Client: The site on this bacterial phosphoesterase features a glutamate on a strand that the binder pairs with. The target sequence is: MSTRVAVISDTHVGQRISAYPEGLLESLRDFDLIIHAGDHTNVEALEALRSAGEVETVCGNMDEVGVSSQLPGELFFKIERLKIGVIHGWGPPVGLAKEVRKAFYKANLTPDIIIFGHSHLPHDEIIGNVRMLNPGAVSGNLNSNRGSYGILTIDGDSVKWQYIDIDI

The starting minibinder is: MLSEEILERIARILAEEGFSPEEIRLALNLVRYIDGLPPRRLRYQPDEDVSFELEKKEDGTLILRIRKGKRRVIFRVHPDGRLEYEPV

Structure prediction before any mutation:
């Protein structure tokens, strides 16, 4: 009926937290696809995520060499008829969504949705015809004692986005 | 070095391997794009059985891996302007 996608980012396992939050990996098994927008950080975390389901992922700036050496920096693919771009992001949070969108525009790609991370700040904004989504950081959002992830539900042309809070 | 002559050779090889004009245009756009970046890897999968994987190495070498079903072509564009390719 619909495609349910778990969207996570900035897990920083082995850096900010010692393991995935309790129960998260089990919850991820219930999704059709898991998108990770970068900063895993270690190989054990990437392997744990892949054991939970189908994963599409990029590397981020804090990823260890064992992770970054096997992952792309940018992704573009389709879920049903929707075009999805994934990139971690860079630089300060202010204007980040705009800068991230420019990367796909420079490649002459036209995503419907761009998923990014880096800032540790949930973000949902339409720029032009592109929906810019940041799920926040599993390891903890900026100026917060909670993390987050998102659920993207696609049913034909219908798109629903939900934030899920994580107690750290 | 990435030149118009190298891009024309890539397009010609892809046409001979049966890639569509749209797929060829995408490949050329991606090669130009990654050439302007610092060392980086990119993956673009516009369809289930079509993928483009690109890498810019530290020495400036560009690697382009293109698949469509059973067809696979790999290009290497060297900093000195040599183009190597292999259909596999």
């Amino acid at each position: 009926m619909s495609t349910r996608v778990a969207v996570i980012s900035d897990t920083h396992v082995g850096q900010r937290i010692s393991a995935y939050p309790e129960g998260l990996l089990e919850s991820l098994r219930d999704f059709d696809l898991i998108i990770h927008a970068g900063d895993h950080t270690n190989v054990e975390a990437l392997e744990a995520l892949r054991s939970a389901g189908e994963v599409e992922t990029v590397c981020g700036n804090m990823d260890e060499v064992g992770v970054s050496s096997q992952l792309p920096g940018e992704l573009f693919f389709k879920i049903e008829r929707l075009k999805i771009g994934v990139i971690h992001g860079w630089g300060p949070p202010v204007g980040l969504a705009k800068e991230v969108r420019k990367a796909f525009y420079k490649a002459n790609l036209t995503p419907d949705i761009i998923i990014f991370g880096h800032s540790h700040l949930p973000h949902d904004e339409i720029i032009g015809n592109v929906r810019m989504l940041n799920p926040g950081a599993v390891s903890g959002n900026l100026n917060s004692n909670r993390g987050s992830y998102g659920i993207l539900t696609i049913d034909g042309d219908s798109v629903k986005w939900q934030y899920i809070d994580i107690d750290i | 070095m990435l030149s118009e002559e190298i891009l024309e050779r890539i397009a010609r090889i892809l046409a001979e391997e049966g890639f569509s004009p749209e797929e060829i245009r995408l490949a050329l756009n991606l090669v130009r794009y990654i050439d302007g970046l610092p060392p980086r890897r990119l993956r673009y999968q516009p369809d289930e059985d079509v993928s483009f994987e690109l890498e810019k190495k530290e020495d400036g070498t560009l690697i382009l891996r293109i698949r469509k079903g059973k067809r696979r072509v790999i290009f290497r564009v060297h900093p000195d302007g040599r183009l190597e390719y292999e259909p596999v």

Consultant: That glutamate is the target's Glu74. Every structure and binding effect here is computed, and none is measured. Each step modifies the incumbent, the best design so far, and is compared with it.

Client: What about R43I? Arg43, on the binder's first strand, forms a salt bridge with the target's Glu56.

Consultant: Predicted affinity is essentially unchanged, so Arg43 stays. Isoleucine loses the bridge but still packs against the target's Pro72 and Leu75 and keeps backbone hydrogen bonds to Glu74 and Phe76, which probably matter more.

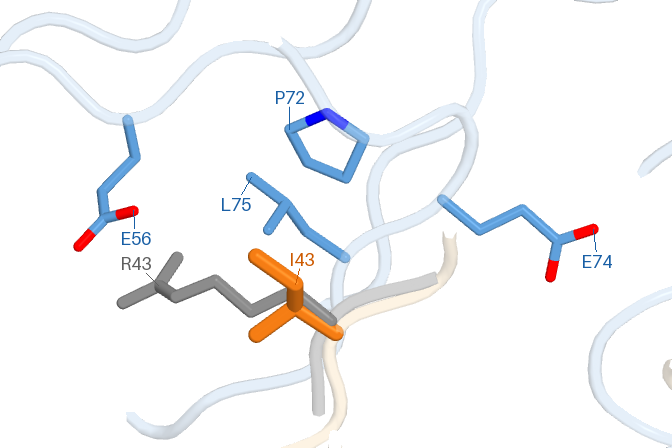
R43I beside Glu56, Pro72, Glu74 and Leu75, with the old side chain gray, the new one orange and target residues blue. Only one of the repeated predictions is pictured each time, with dashes for its possible hydrogen bonds; the description keeps to bonds found in a majority of the models.

Client: And Q45E? Gln45, on the same strand, pairs with the target's Phe76 through its backbone.

Consultant: This is a better predicted binder and becomes the incumbent. Glutamate keeps the pairing and adds packing against the target's Phe77, which may outweigh the nearby like charge of Glu56.

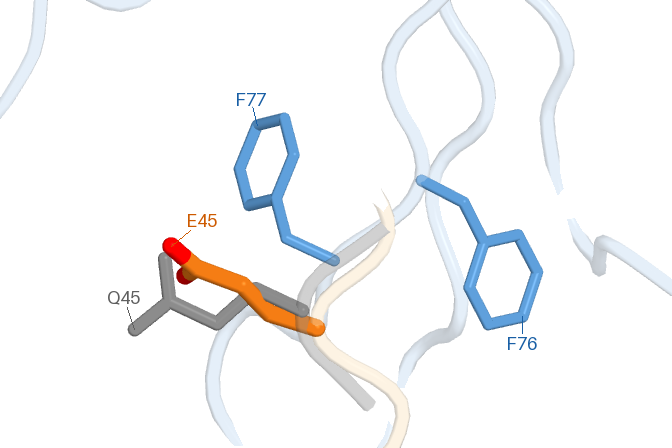
Q45E with the target's Phe76 and Phe77.

Client: N29V alters the binder's second helix, where Asn29 rests against the target's Asn108.

Consultant: The calculation disfavors it. Valine touches the target's Ala107 instead, and the binder's Arg40 loses its Gly73 packing and Glu74 salt bridge. A polar residue may suit this loop better.

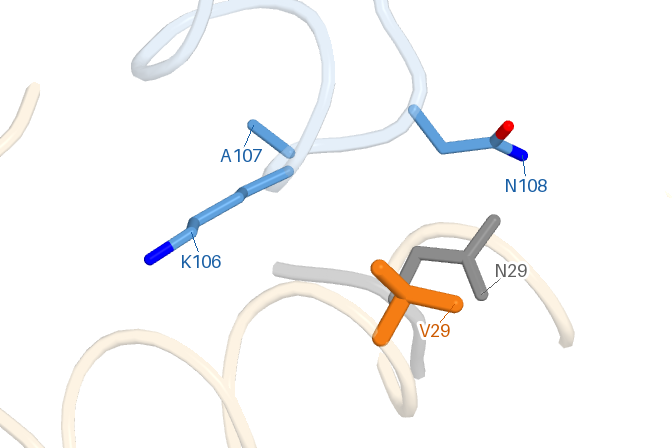
N29V with the target's Lys106, Ala107 and Asn108.

Client: Take Y33L with R41Q. The helix's Tyr33 hydrogen-bonds to the target's Glu74 and packs against Lys106 and Ala107. The strand's Arg41 bonds to the target backbone at Ser69 and Gly73.

Consultant: Predicted binding is far weaker, with no reliable placement of the binder. Leucine cannot hydrogen-bond to Glu74 as tyrosine does, a plausible cost, but the two substitutions cannot be separated.

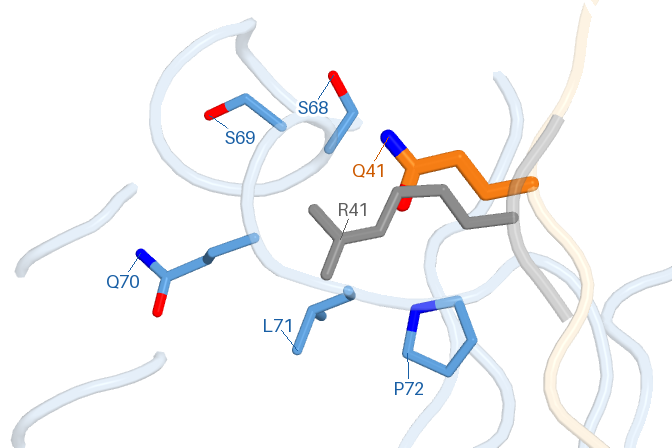
R41Q beside the target's Ser69, Gln70, Leu71 and Pro72.

Client: What about R41P alone, at that same contact with Ser69 and Gly73?

Consultant: It is a much poorer predicted binder, again without a trustworthy binding mode. Proline lacks a backbone amide hydrogen and restricts the chain, so it likely disrupts pairing with Gly73.

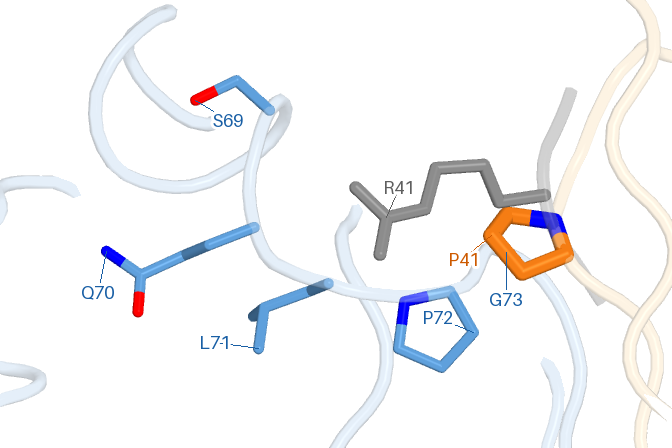
R41P laid onto the incumbent's pose, near the target's Ser69, Pro72 and Gly73.

Client: Y44H replaces a strand tyrosine that hydrogen-bonds to the target's Glu74 and packs against it, Phe76 and Leu109.

Consultant: Predicted affinity is lower. Histidine retains Phe76 and Leu109 but loses Glu74, probably because it is too short to span both the hydrophobic patch and the carboxylate.

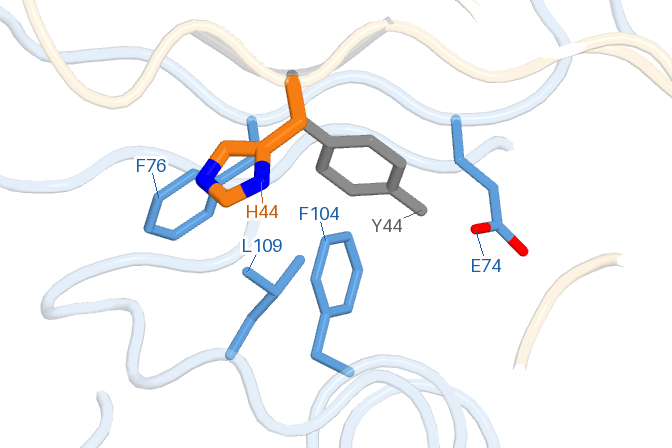
Y44H among the target's Glu74, Phe76, Phe104 and Leu109.

Client: How does R41M fare, given Arg41's bonds to Ser69 and Gly73?

Consultant: The calculation finds little difference, and the incumbent stands. Methionine gives up Ser69, lies against the target's Leu71 and Pro72, and preserves the Gly73 pairing. Arginine's charge seems dispensable here.

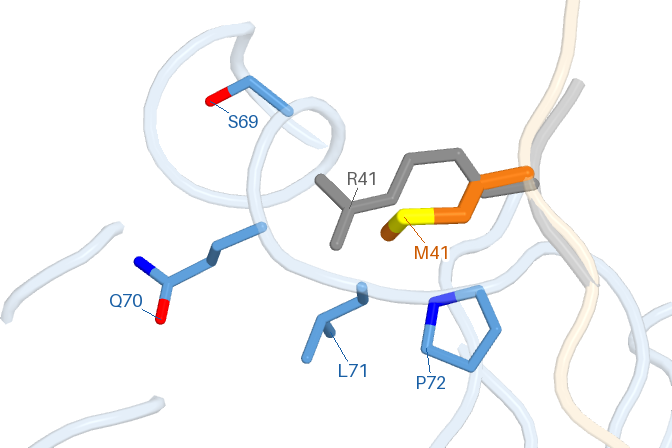
R41M with the target's Ser69, Leu71 and Pro72.

Client: Consider E45D with P46I, both on the strand. Glu45 contacts the target's Phe76 and Phe77 near Glu56, while Pro46 only grazes Phe76 and Lys78.

Consultant: The calculation favors the pair, making it the incumbent. Aspartate keeps both contacts without approaching Glu56 closely, and isoleucine packs against Phe76. Less repulsion and more hydrophobic contact could each contribute.

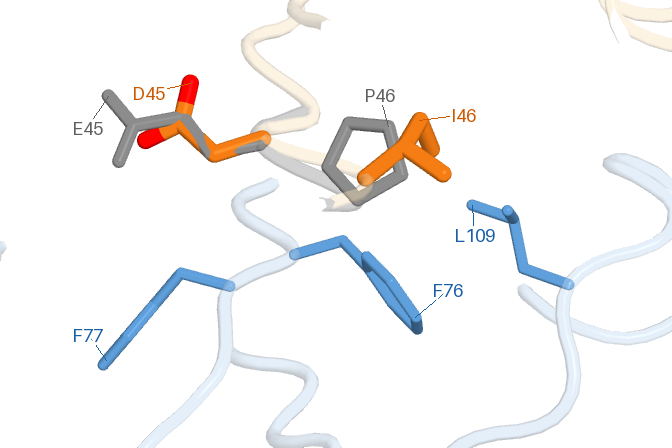
E45D and P46I with the target's Phe76, Phe77 and Leu109.

Client: And R40P? The strand's Arg40 packs against the target's Gly73 and hydrogen-bonds to its backbone.

Consultant: Predicted affinity is far lower. Proline makes no lasting target contact, and the binder's Asn29 loses Lys106 and Asn108. Removing this anchor may shift the helix too.

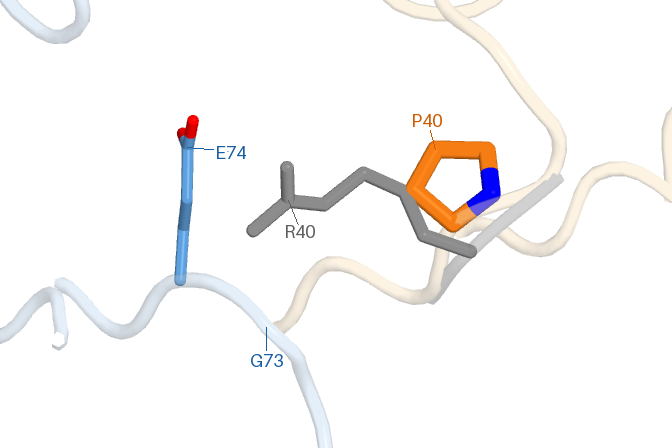
R40P with the target's Gly73 and Glu74.

Client: D45S changes the aspartate that pairs with the target's Phe76 and touches Phe77.

Consultant: That gives a poorer predicted binder. Serine keeps both contacts, so they do not explain the result. Since glutamate also outperforms glutamine here, negative charge may help.

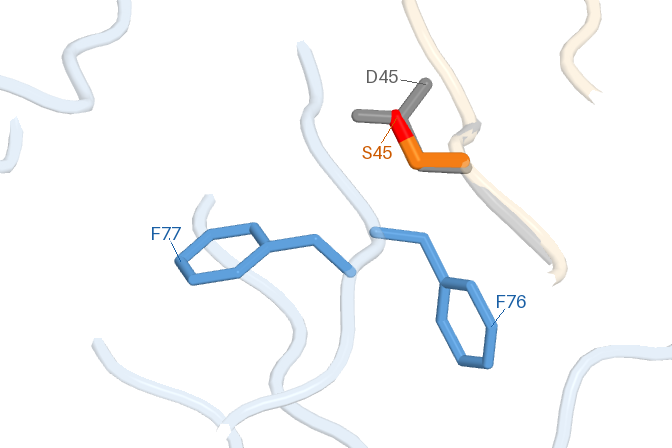
D45S with the target's Phe76 and Phe77.

Client: What of L30F? Leu30, in the binder's second helix, leans on the target's Ala107.

Consultant: Predicted binding is stronger, and this becomes the incumbent. Phenylalanine reaches the target's Leu109, while the binder's Tyr44 picks up Ala107. The larger ring plausibly fills this hydrophobic patch better, although the binder's Leu26 and Asn29 lose contacts.

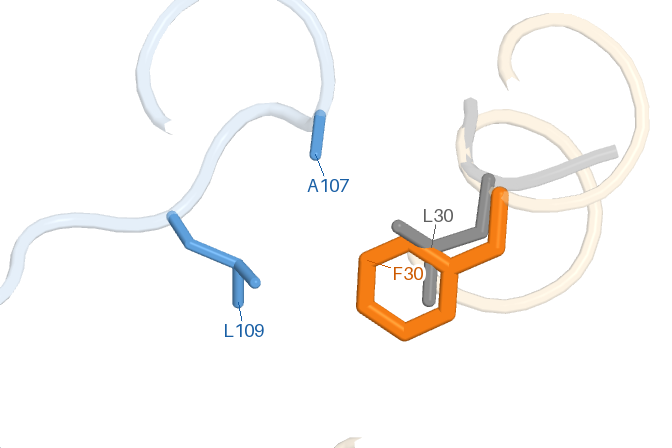
L30F with the target's Ala107 and Leu109.

Client: Now L42Q with D47T, along the strand. Leu42 packs against the target's Glu74, and Asp47 by now only brushes Lys78.

Consultant: Together they are disfavored by the calculation. Glutamine adds hydrogen bonds to Glu74, threonine has no persistent contact, and the binder's Tyr44 loses Ala107. New hydrogen bonds may not repay the cost of displacing water, though either substitution could be responsible.

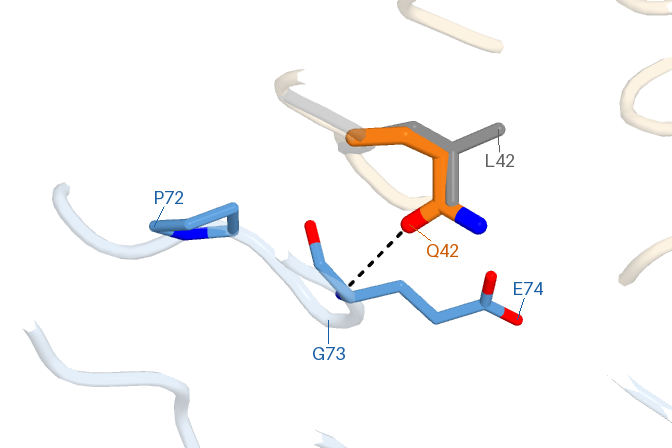
L42Q with the target's Pro72, Gly73 and Glu74.

Client: How about F30L with R40K? The binder's Phe30 touches the target's Leu109, and Arg40 bonds to Gly73.

Consultant: Predicted affinity is lower. Leucine returns to Ala107, while lysine trades the Gly73 hydrogen bond for a Glu74 salt bridge. Undoing L30F probably contributes, leaving lysine's own effect uncertain.

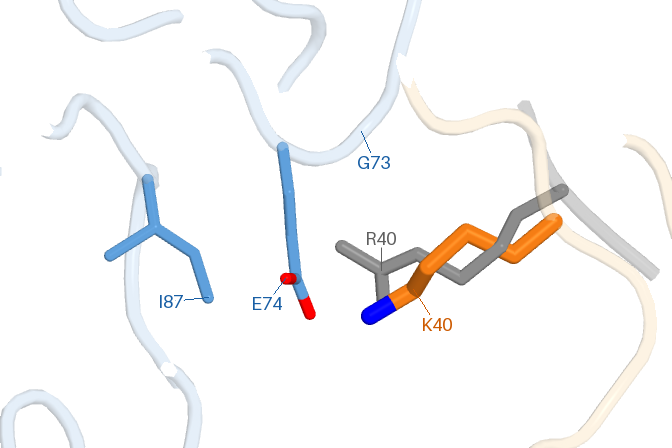
R40K with the target's Gly73, Glu74 and Ile87.

Client: Try R41L with Y44N. The binder's Arg41 contacts the target's Ser69, Pro72 and Gly73, while Tyr44 bonds to Glu74 and covers Phe76, Ala107 and Leu109.

Consultant: Predicted binding is much weaker, and no dependable pose emerges. Because position 41 tolerates methionine and position 44 suffers even with histidine, losing tyrosine is the likelier cause, though it is not isolated.

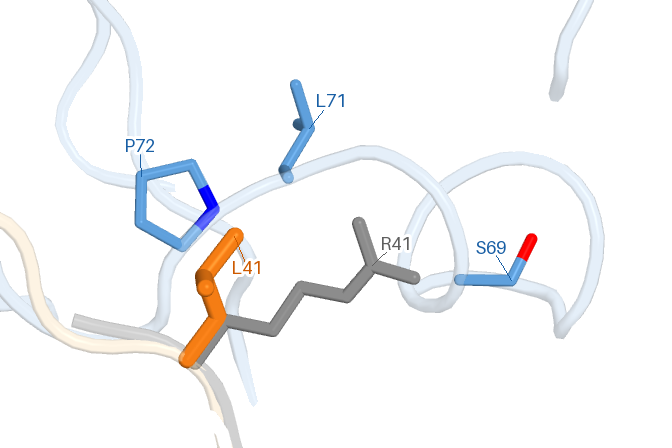
R41L laid onto the incumbent's pose, near the target's Ser69, Leu71 and Pro72.

Client: And Y33H? The binder's Tyr33 hydrogen-bonds to the target's Glu74 and Ala103 backbone, and packs against Glu74, Lys106 and Ala107.

Consultant: Predicted affinity is about level, so tyrosine stays. Histidine loses Ala103 but still bonds to Glu74 and touches Lys106 and Ala107, suggesting that a ring able to donate a hydrogen bond suffices.

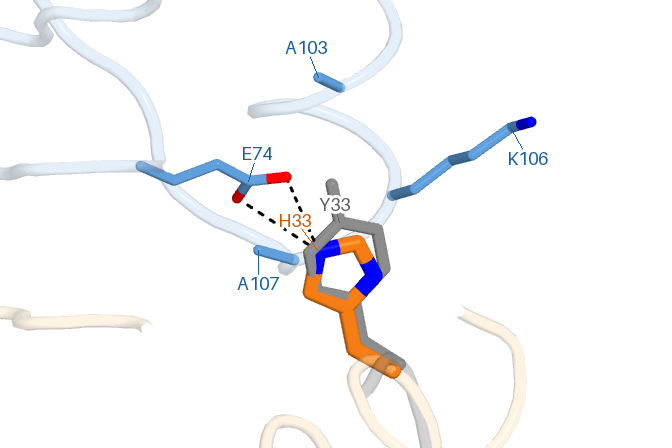
Y33H with the target's Glu74, Ala103, Lys106 and Ala107.

Client: Which design is best overall?

Consultant: The one carrying L30F, Q45D and P46I relative to the start. It is a far better predicted binder, with a confidently modelled interface. Its sequence is: MLSEEILERIARILAEEGFSPEEIRLALNFVRYIDGLPPRRLRYDIDEDVSFELEKKEDGTLILRIRKGKRRVIFRVHPDGRLEYEPV

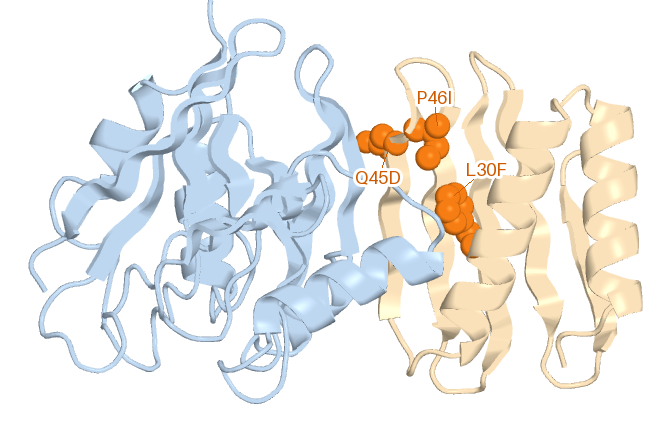
The final complex, with the target pale blue, the binder pale orange and side chains that differ from the start as orange spheres.

Client: So what does this target want from a binder?

Consultant: The predictions favor a strand paired with the target's Gly73, Glu74 and Phe76 through binder positions 41, 43 and 45, with Arg40 anchoring it at Gly73. They favor hydrogen-bonding rings around Glu74: tyrosine at binder position 44, and tyrosine or histidine at 33. The target's hydrophobic Phe76 and Leu109 suit the binder's Tyr44 and Phe30, and probably Ile46. An acid is preferred at binder position 45 and asparagine over valine at 29, while 41 tolerates methionine and 43 isoleucine. The predictions argue against proline at 40 or 41, shrinking Tyr44, and assuming that an extra hydrogen bond or salt bridge makes a better design.